Nanobody variants against a YCII-related domain-containing protein from Sphingomonadales

Target sequence: MPSFILSLRYIAPIEAVDALLAEHVDWLKAGHEAGHLIGWGRKVPREGGIVFARGESREAVAALAGNDPFVKGGVAEVDVIEWAPTFLSTGIEGLAE

Starting nanobody (VHH): EVQLLESGGGEVQPGGSLRLSCAASGFTFNSGLSSWYRQAPGKQREWVSIIISGDITVYAESVKGRFTISRDNAKNTLYLQMSSLRAEDTAVYYCARTESIFTKTGRIQIKEYWGQGTLVTVKP

Here is the predicted structure of the unmutated complex.
């Protein structure tokens, strides 16, 4: 199954992002339970986030990303990046599962 | 297409109240991100209050407890109820909306829409 990185960039004050954080976390957990979102974290500095995803196509993953409360709520934009892992060190094999 | 029109500005005494309105066409305020900004003479435009889908509201610290953002879906209108007004609240107030537009290539474009502004003057 193709692998993707979702690169989120905040476009609203951090206060508005924080107001949607619980809904965003719920979206992440639901995507994880469905087998599509496999890892995530914030950018440093806190200007956005990174989500590792898998899906049948770029279009399918983009649709899932468009349902992110951060994106629907207008506090973040997302760039959907397909990648093909060539090498994964011991201990990070799960990024390609 | 998307149009925003502010009204309700005017002159008011310190401690007074005003309600600003923003009439919208081309979208509904019950989705996306809508906001009030203000710009005082010689100052940068600053955010004042934001309302997000699901009626989540956020306020700048300088107005917290004094201003209330709300919407009326039947009238497709965004409001800013301002109370306990101070001289430093004097500014042109703008209504704004941010939309995410999904393209066929999977990119998400951000579009911002702005009203023309309504002047609020808090007299000495």
């Amino acid at each position: 199954m193709p692998s993707f990185i979702l690169s989120l960039r905040y476009i609203a004050p951090i206060e508005a992002v924080d107001a949607l954080l619980a809904e965003h976390v719920d979206w992440l957990k639901a995507g994880h339970e469905a087998g599509h979102l496999i890892g995530w974290g914030r950018k440093v500095p806190r200007e956005g986030g990174i989500v590792f995803a898998r899906g049948e196509s770029r279009e399918a993953v983009a649709a899932l990303a468009g349902n992110d409360p951060f994106v629907k709520g207008g506090v973040a934009e997302v760039d959907v990046i397909e990648w093909a892992p060539t090498f994964l060190s011991t201990g990070i094999e799960g990024l390609a599962e | 297409e998307v149009q925003l029109l502010e009204s309700g500005g005017g002159e008011v005494q310190p401690g007074g109240s005003l309600r600003l309105s923003c009439a919208a066409s081309g979208f509904t305020f019950n989705s996306g991100l809508s906001s009030w900004y203000r710009q005082a003479p010689g100052k940068q435009r600053e955010w004042v209050s934001i309302i997000i889908s699901g009626d989540i509201t956020v306020y700048a610290e300088s107005v917290k407890g004094r201003f209330t953002i709300s919407r009326d879906n039947a009238k497709n209108t965004l409001y800013l109820q301002m109370s306990s007004l101070r001289a430093e609240d004097t500014a042109v107030y703008y209504c704004a909306r941010t939309e995410s537009i999904f393209t066929k290539t999977g990119r998400i474009q951000i579009k911002e829409y702005w009203g023309q502004g309504t002047l609020v003057t808090v007299k000495p």

The site on the target comprised two helical stretches, roughly Glu15 to Glu23 and Arg58 to Gly73, loops at Ile11 to Pro13 and Gly74 to Val75, and a strand from Ala76 to Val80. Numbering is sequential along each chain, with no antibody scheme applied. None of these nanobodies was made or assayed, so all structures and outcomes are predictions. The starting design had no reliable modelled placement on the target.

Trial 1. Introduced into the starting design, I52T produced a predicted loss in binding. This CDR2 mutation kept a beta-branched side chain but made it smaller and more polar. Neither version could be placed with confidence, so no contact explained the loss.

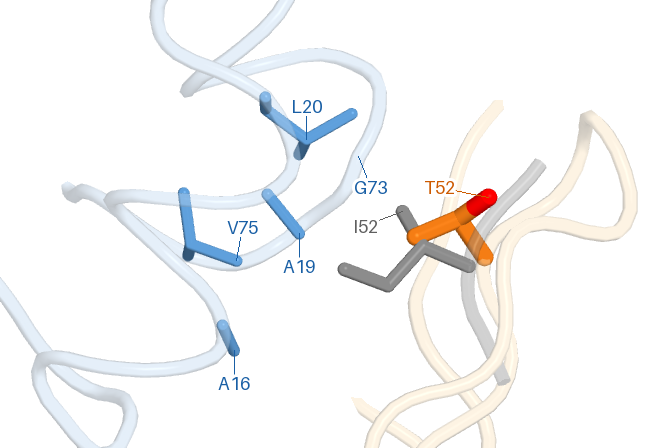
Close-up of I52T, with the old side chain in gray, the new one in orange, and target residues Ala16, Ala19, Leu20, Gly73 and Val75 in blue. Each close-up shows one of several predicted models, with close polar atoms joined by dashes; the text goes by what most predictions agree on, which may be fewer bonds.

Trial 2. As a result of T98R, predicted affinity was neither gained nor lost to any real degree. A long, positively charged arginine in place of this small CDR3 residue left the binding mode unresolved, and Thr98 stayed.

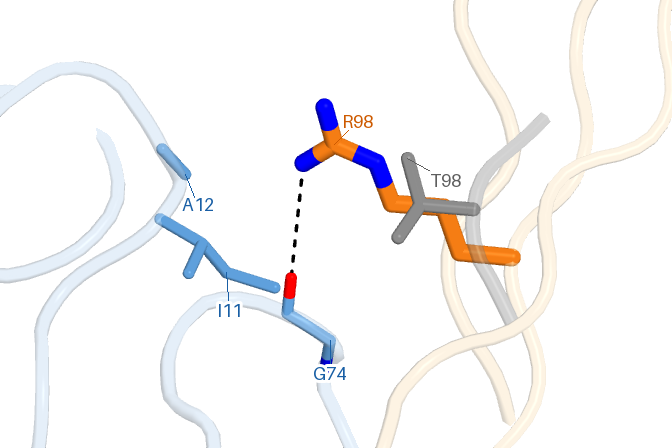
T98R, shown with target residues Ile11, Ala12 and Gly74.

Trial 3. Per the model, G32H probably left recognition of the target about where it was. It put an imidazole ring on a flexible CDR1 position that had no side chain. The complex remained uncertain, and the mutation was not kept.

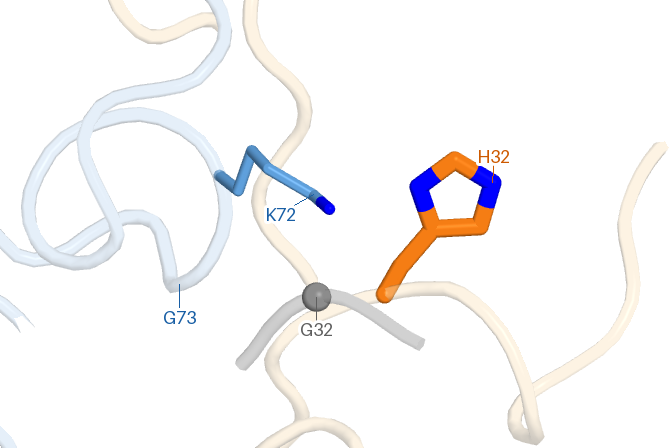
G32H beside Lys72 and Gly73 of the target.

Trial 4. S100G probably left the nanobody binding less tightly, going by the prediction. Glycine removed a hydroxyl from CDR3 and may have loosened the loop, though there was no dependable structure to check that against.

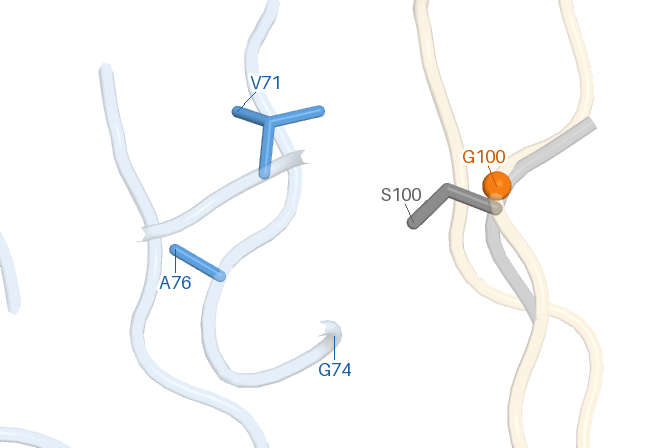
S100G with the target's Val71, Gly74 and Ala76.

Trial 5. Made in the starting design, S53T produced essentially no net change in computed binding. Threonine preserved the hydroxyl at this CDR2 position and added only a methyl group. The nanobody still had no settled orientation, and serine was retained.

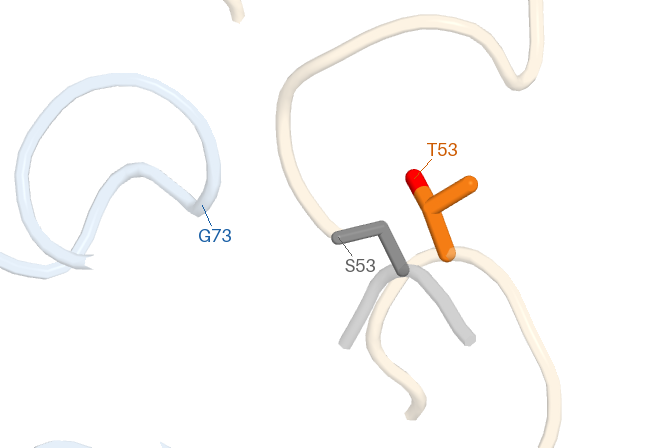
Close-up of S53T and target residue Gly73.

Trial 6. With T98W/S100V, predicted affinity fell. Two small hydroxyl-bearing residues in CDR3 became hydrophobic, one of them very bulky. Without trustworthy contacts, or either mutation tried alone, the loss could not be assigned to one of them.

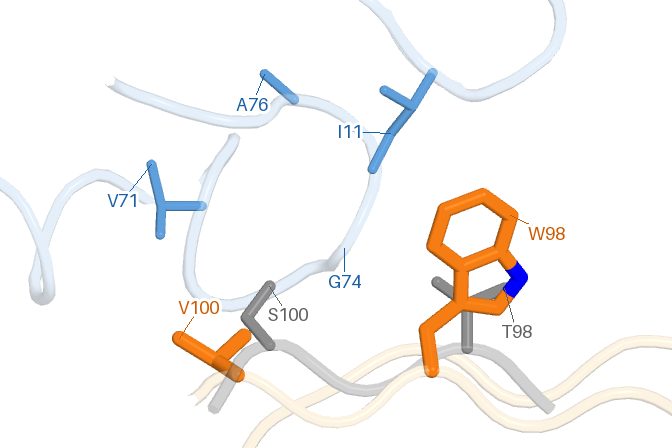
T98W/S100V among target residues Ile11, Val71, Gly74 and Ala76.

Trial 7. According to the model, I52Q probably impaired recognition. Glutamine replaced a branched hydrocarbon in CDR2 with a flexible polar amide. Like threonine, it did worse than isoleucine in this background, but the geometry was too uncertain to say why.

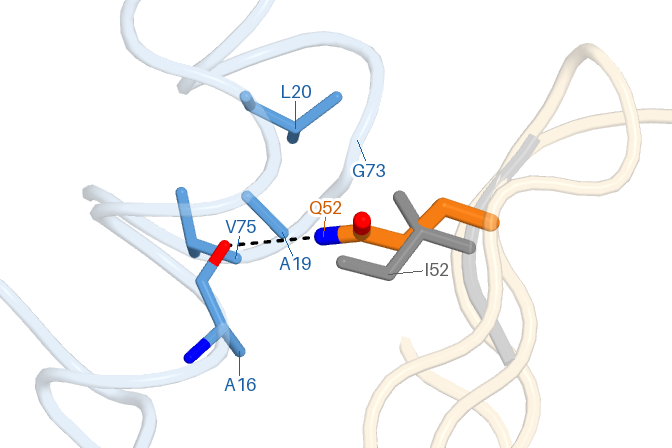
I52Q, drawn with the target's Ala16, Ala19, Leu20, Gly73 and Val75.

Trial 8. I50T was predicted to leave the nanobody binding less tightly. Reduced hydrophobic surface at the start of CDR2 was a plausible cause, although neither version docked convincingly enough to show it.

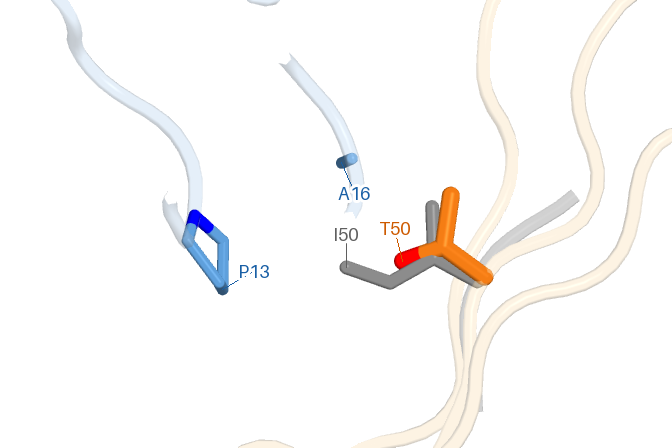
I50T next to target residues Pro13 and Ala16.

Trial 9. Introducing I56N produced a loss in modelled binding. Asparagine is close to isoleucine in size but costlier to take out of water, so this CDR2 position may have preferred a nonpolar group. No reliable contacts were available, and the starting sequence remained the best design so far.

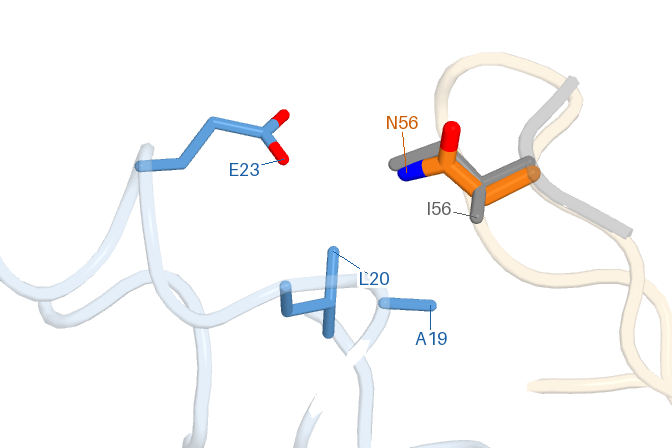
I56N with Ala19, Leu20 and Glu23 of the target.

Trial 10. As a result of S53Y, the nanobody gained predicted affinity. It now adopted a well-defined pose, with Tyr53 of CDR2 lying against target Leu20, Lys72 and Gly73. The large aromatic ring probably bridged the two helical stretches in a way that serine and threonine were too short to manage. S53Y was carried forward.

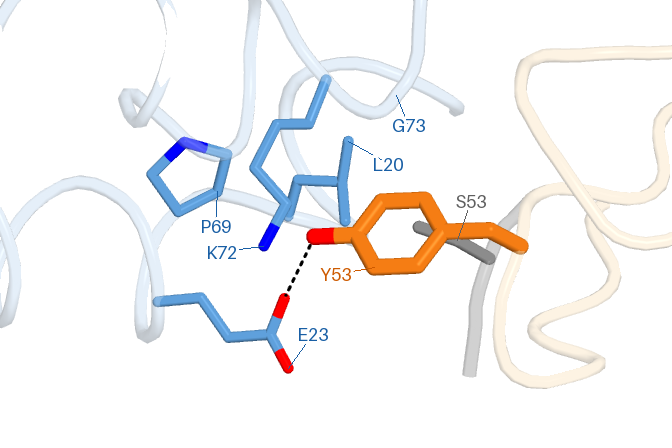
S53Y, shown with target residues Leu20, Glu23, Pro69, Lys72 and Gly73.

Trial 11. Per the model, I110G probably enhanced recognition greatly. Ile110 in CDR3 had rested against target Ile11, Gly74, Ala76 and Glu77, while its backbone hydrogen-bonded to Glu77. Glycine gave up the packing and kept only the hydrogen bond, so the contacts alone did not explain the gain. Possibly the side chain had crowded the target strand, or glycine allowed a more comfortable backbone conformation. S53Y/I110G became the best design so far.

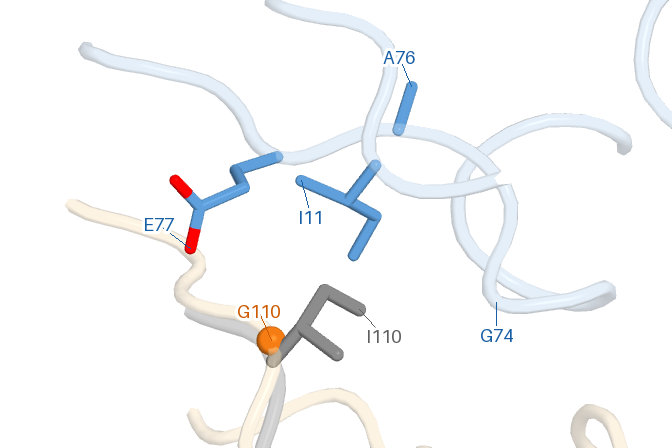
I110G with the target's Ile11, Gly74, Ala76 and Glu77.

Trial 12. G110K probably left the nanobody binding less tightly in the modelled complex. Lysine retained the backbone hydrogen bond to target Glu77 and added packing against Ile11 and Glu77, while binder Ser100 picked up a hydrogen bond to the backbone of target Ala76. A loss despite these additions suggested again that a side chain here cost more than it returned. Gly110 stayed.

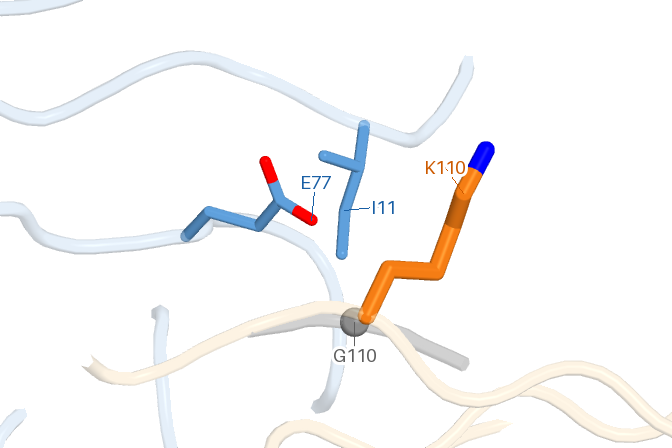
G110K beside target residues Ile11 and Glu77.

Trial 13. Introduced into the best design so far, L33D/G106L produced a large loss in predicted binding. Leu33 in CDR1 had grazed target Ala12 and Gly73 to Val75, and Gly106 in CDR3 had shared a main-chain hydrogen bond with target Val80. Afterwards the nanobody could no longer be placed reliably. A charge beside a nonpolar patch could have been responsible, as could a leucine disturbing the backbone pairing. Both mutations were dropped.

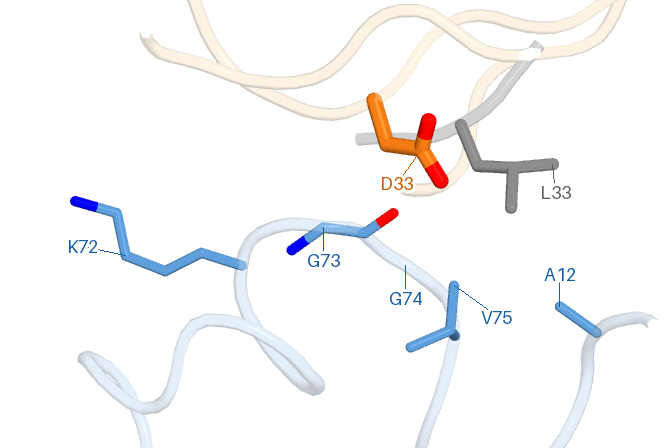
Close-up of L33D with target residues Ala12 and Lys72 to Val75.

Trial 14. As a result of G32S/Y53A, a great deal of predicted affinity was lost. Gly32 had formed a backbone-to-backbone hydrogen bond with target Lys72, whereas Ser32 only brushed Gly73. Tyr53 had leaned on target Lys72 and Gly73 and hydrogen-bonded to the backbone of Pro69 and Gly73, whereas Ala53 made no lasting contact. New packing of binder Gln109 against target Glu77 did not compensate. Losing the ring probably mattered, given trial 10, but G32S may have contributed, and neither was kept.

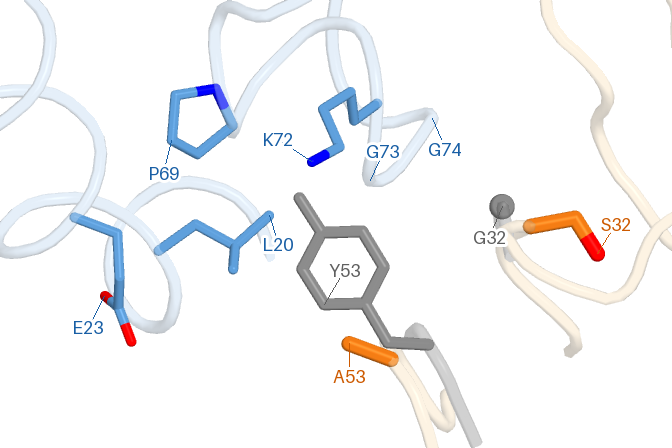
G32S/Y53A with the target's Leu20, Glu23, Pro69 and Lys72 to Gly74.

Trial 15. The model indicated that I52T/T98S probably enhanced recognition. Ile52 had contacted target Ala16, Leu20 and Gly73, and Thr52 kept only Leu20. Thr98 had sat in marginal contact with target Ile11 and Gly74, while Ser98 hydrogen-bonded to the Gly74 backbone. Binder Leu33 also settled against target Ala16 and Val75 and gained a main-chain hydrogen bond with Gly73, suggesting that the smaller side chains allowed a closer fit. I52T alone had been unfavorable in the starting design, so either the background mattered or T98S outweighed it. Both were carried forward.

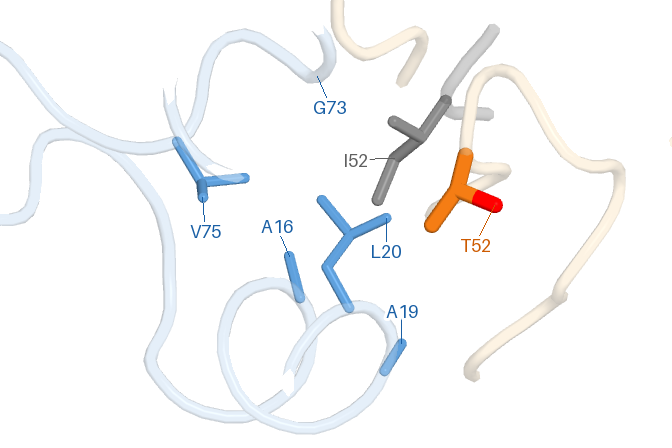
Close-up of I52T with target residues Ala16, Ala19, Leu20, Gly73 and Val75.

Trial 16. S100K/G110V was predicted to leave the nanobody binding far less tightly. Lys100 still touched target Val71 but exchanged serine's hydrogen bond to the Ala76 backbone for one to the Gly66 backbone. Val110 kept the backbone bond to target Glu77 and added packing against Ile11, Gly74 and Glu77. Elsewhere in the binder, Gln109 gained contact with target Glu77, but Phe102 lost target Ala63 and Gly66. The added bulk may have shifted CDR3 on the helix, though the two effects could not be separated. The pair was discarded.

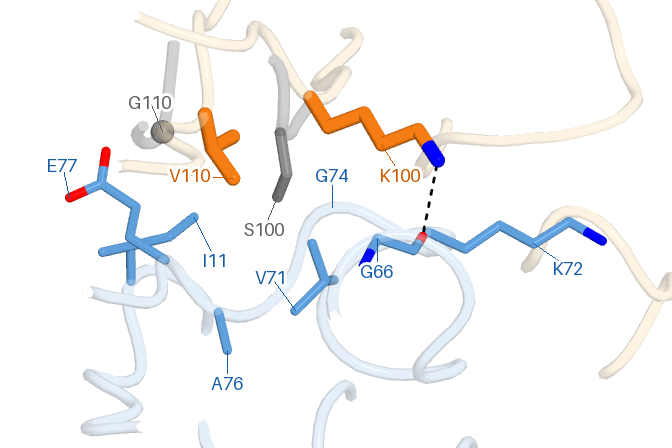
S100K/G110V with target residues including Ile11, Gly66, Val71, Ala76 and Glu77.

The best design overall was I52T/S53Y/T98S/I110G from trial 15, with a confidently modelled interface and far better predicted binding than the start.

Final sequence: EVQLLESGGGEVQPGGSLRLSCAASGFTFNSGLSSWYRQAPGKQREWVSIITYGDITVYAESVKGRFTISRDNAKNTLYLQMSSLRAEDTAVYYCARSESIFTKTGRIQGKEYWGQGTLVTVKP

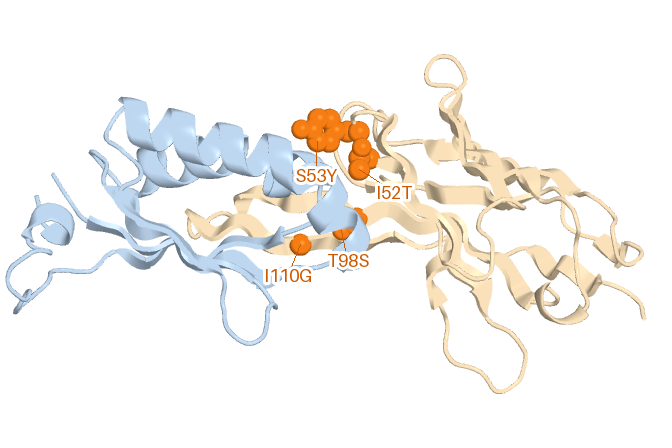
The whole final complex, with the target in pale blue, the nanobody in pale orange, and side chains that differ from the start as orange spheres.

For this target, the predictions favor mostly hydrophobic coverage of the first helical stretch and its neighboring loops. The binder's framework Trp47 covered target Pro13 and Glu15, Ile50 covered Pro13 and Ala16, Ile56 met Ala19, Val58 met Glu15, and Leu33 lay against Ala16 and Val75. They also favor a large aromatic residue at binder position 53, where tyrosine spanned target Leu20, Lys72 and Gly73 and, in the final design, hydrogen-bonded to Glu23.

Along target Lys72 to Glu77, the predictions favor small residues that can hydrogen-bond at close range: binder Gly32, Ser98, Ser100 and especially Gly110. Ser98 and Thr52 were supported only as a pair. Three unmutated CDR3 residues completed the modelled interface, with Phe102 on target Ala62, Ala63 and Gly66, Arg107 forming salt bridges to Glu77 and Asp79, and Ile108 contacting Ala65, Val71 and Val78 while pairing with the Val78 backbone.

The predictions argue against bulk at binder position 110, polar replacements at 50 and 56, and giving up Tyr53 or Ser100. They also caution against disturbing Leu33 and Gly106, though those were only changed together.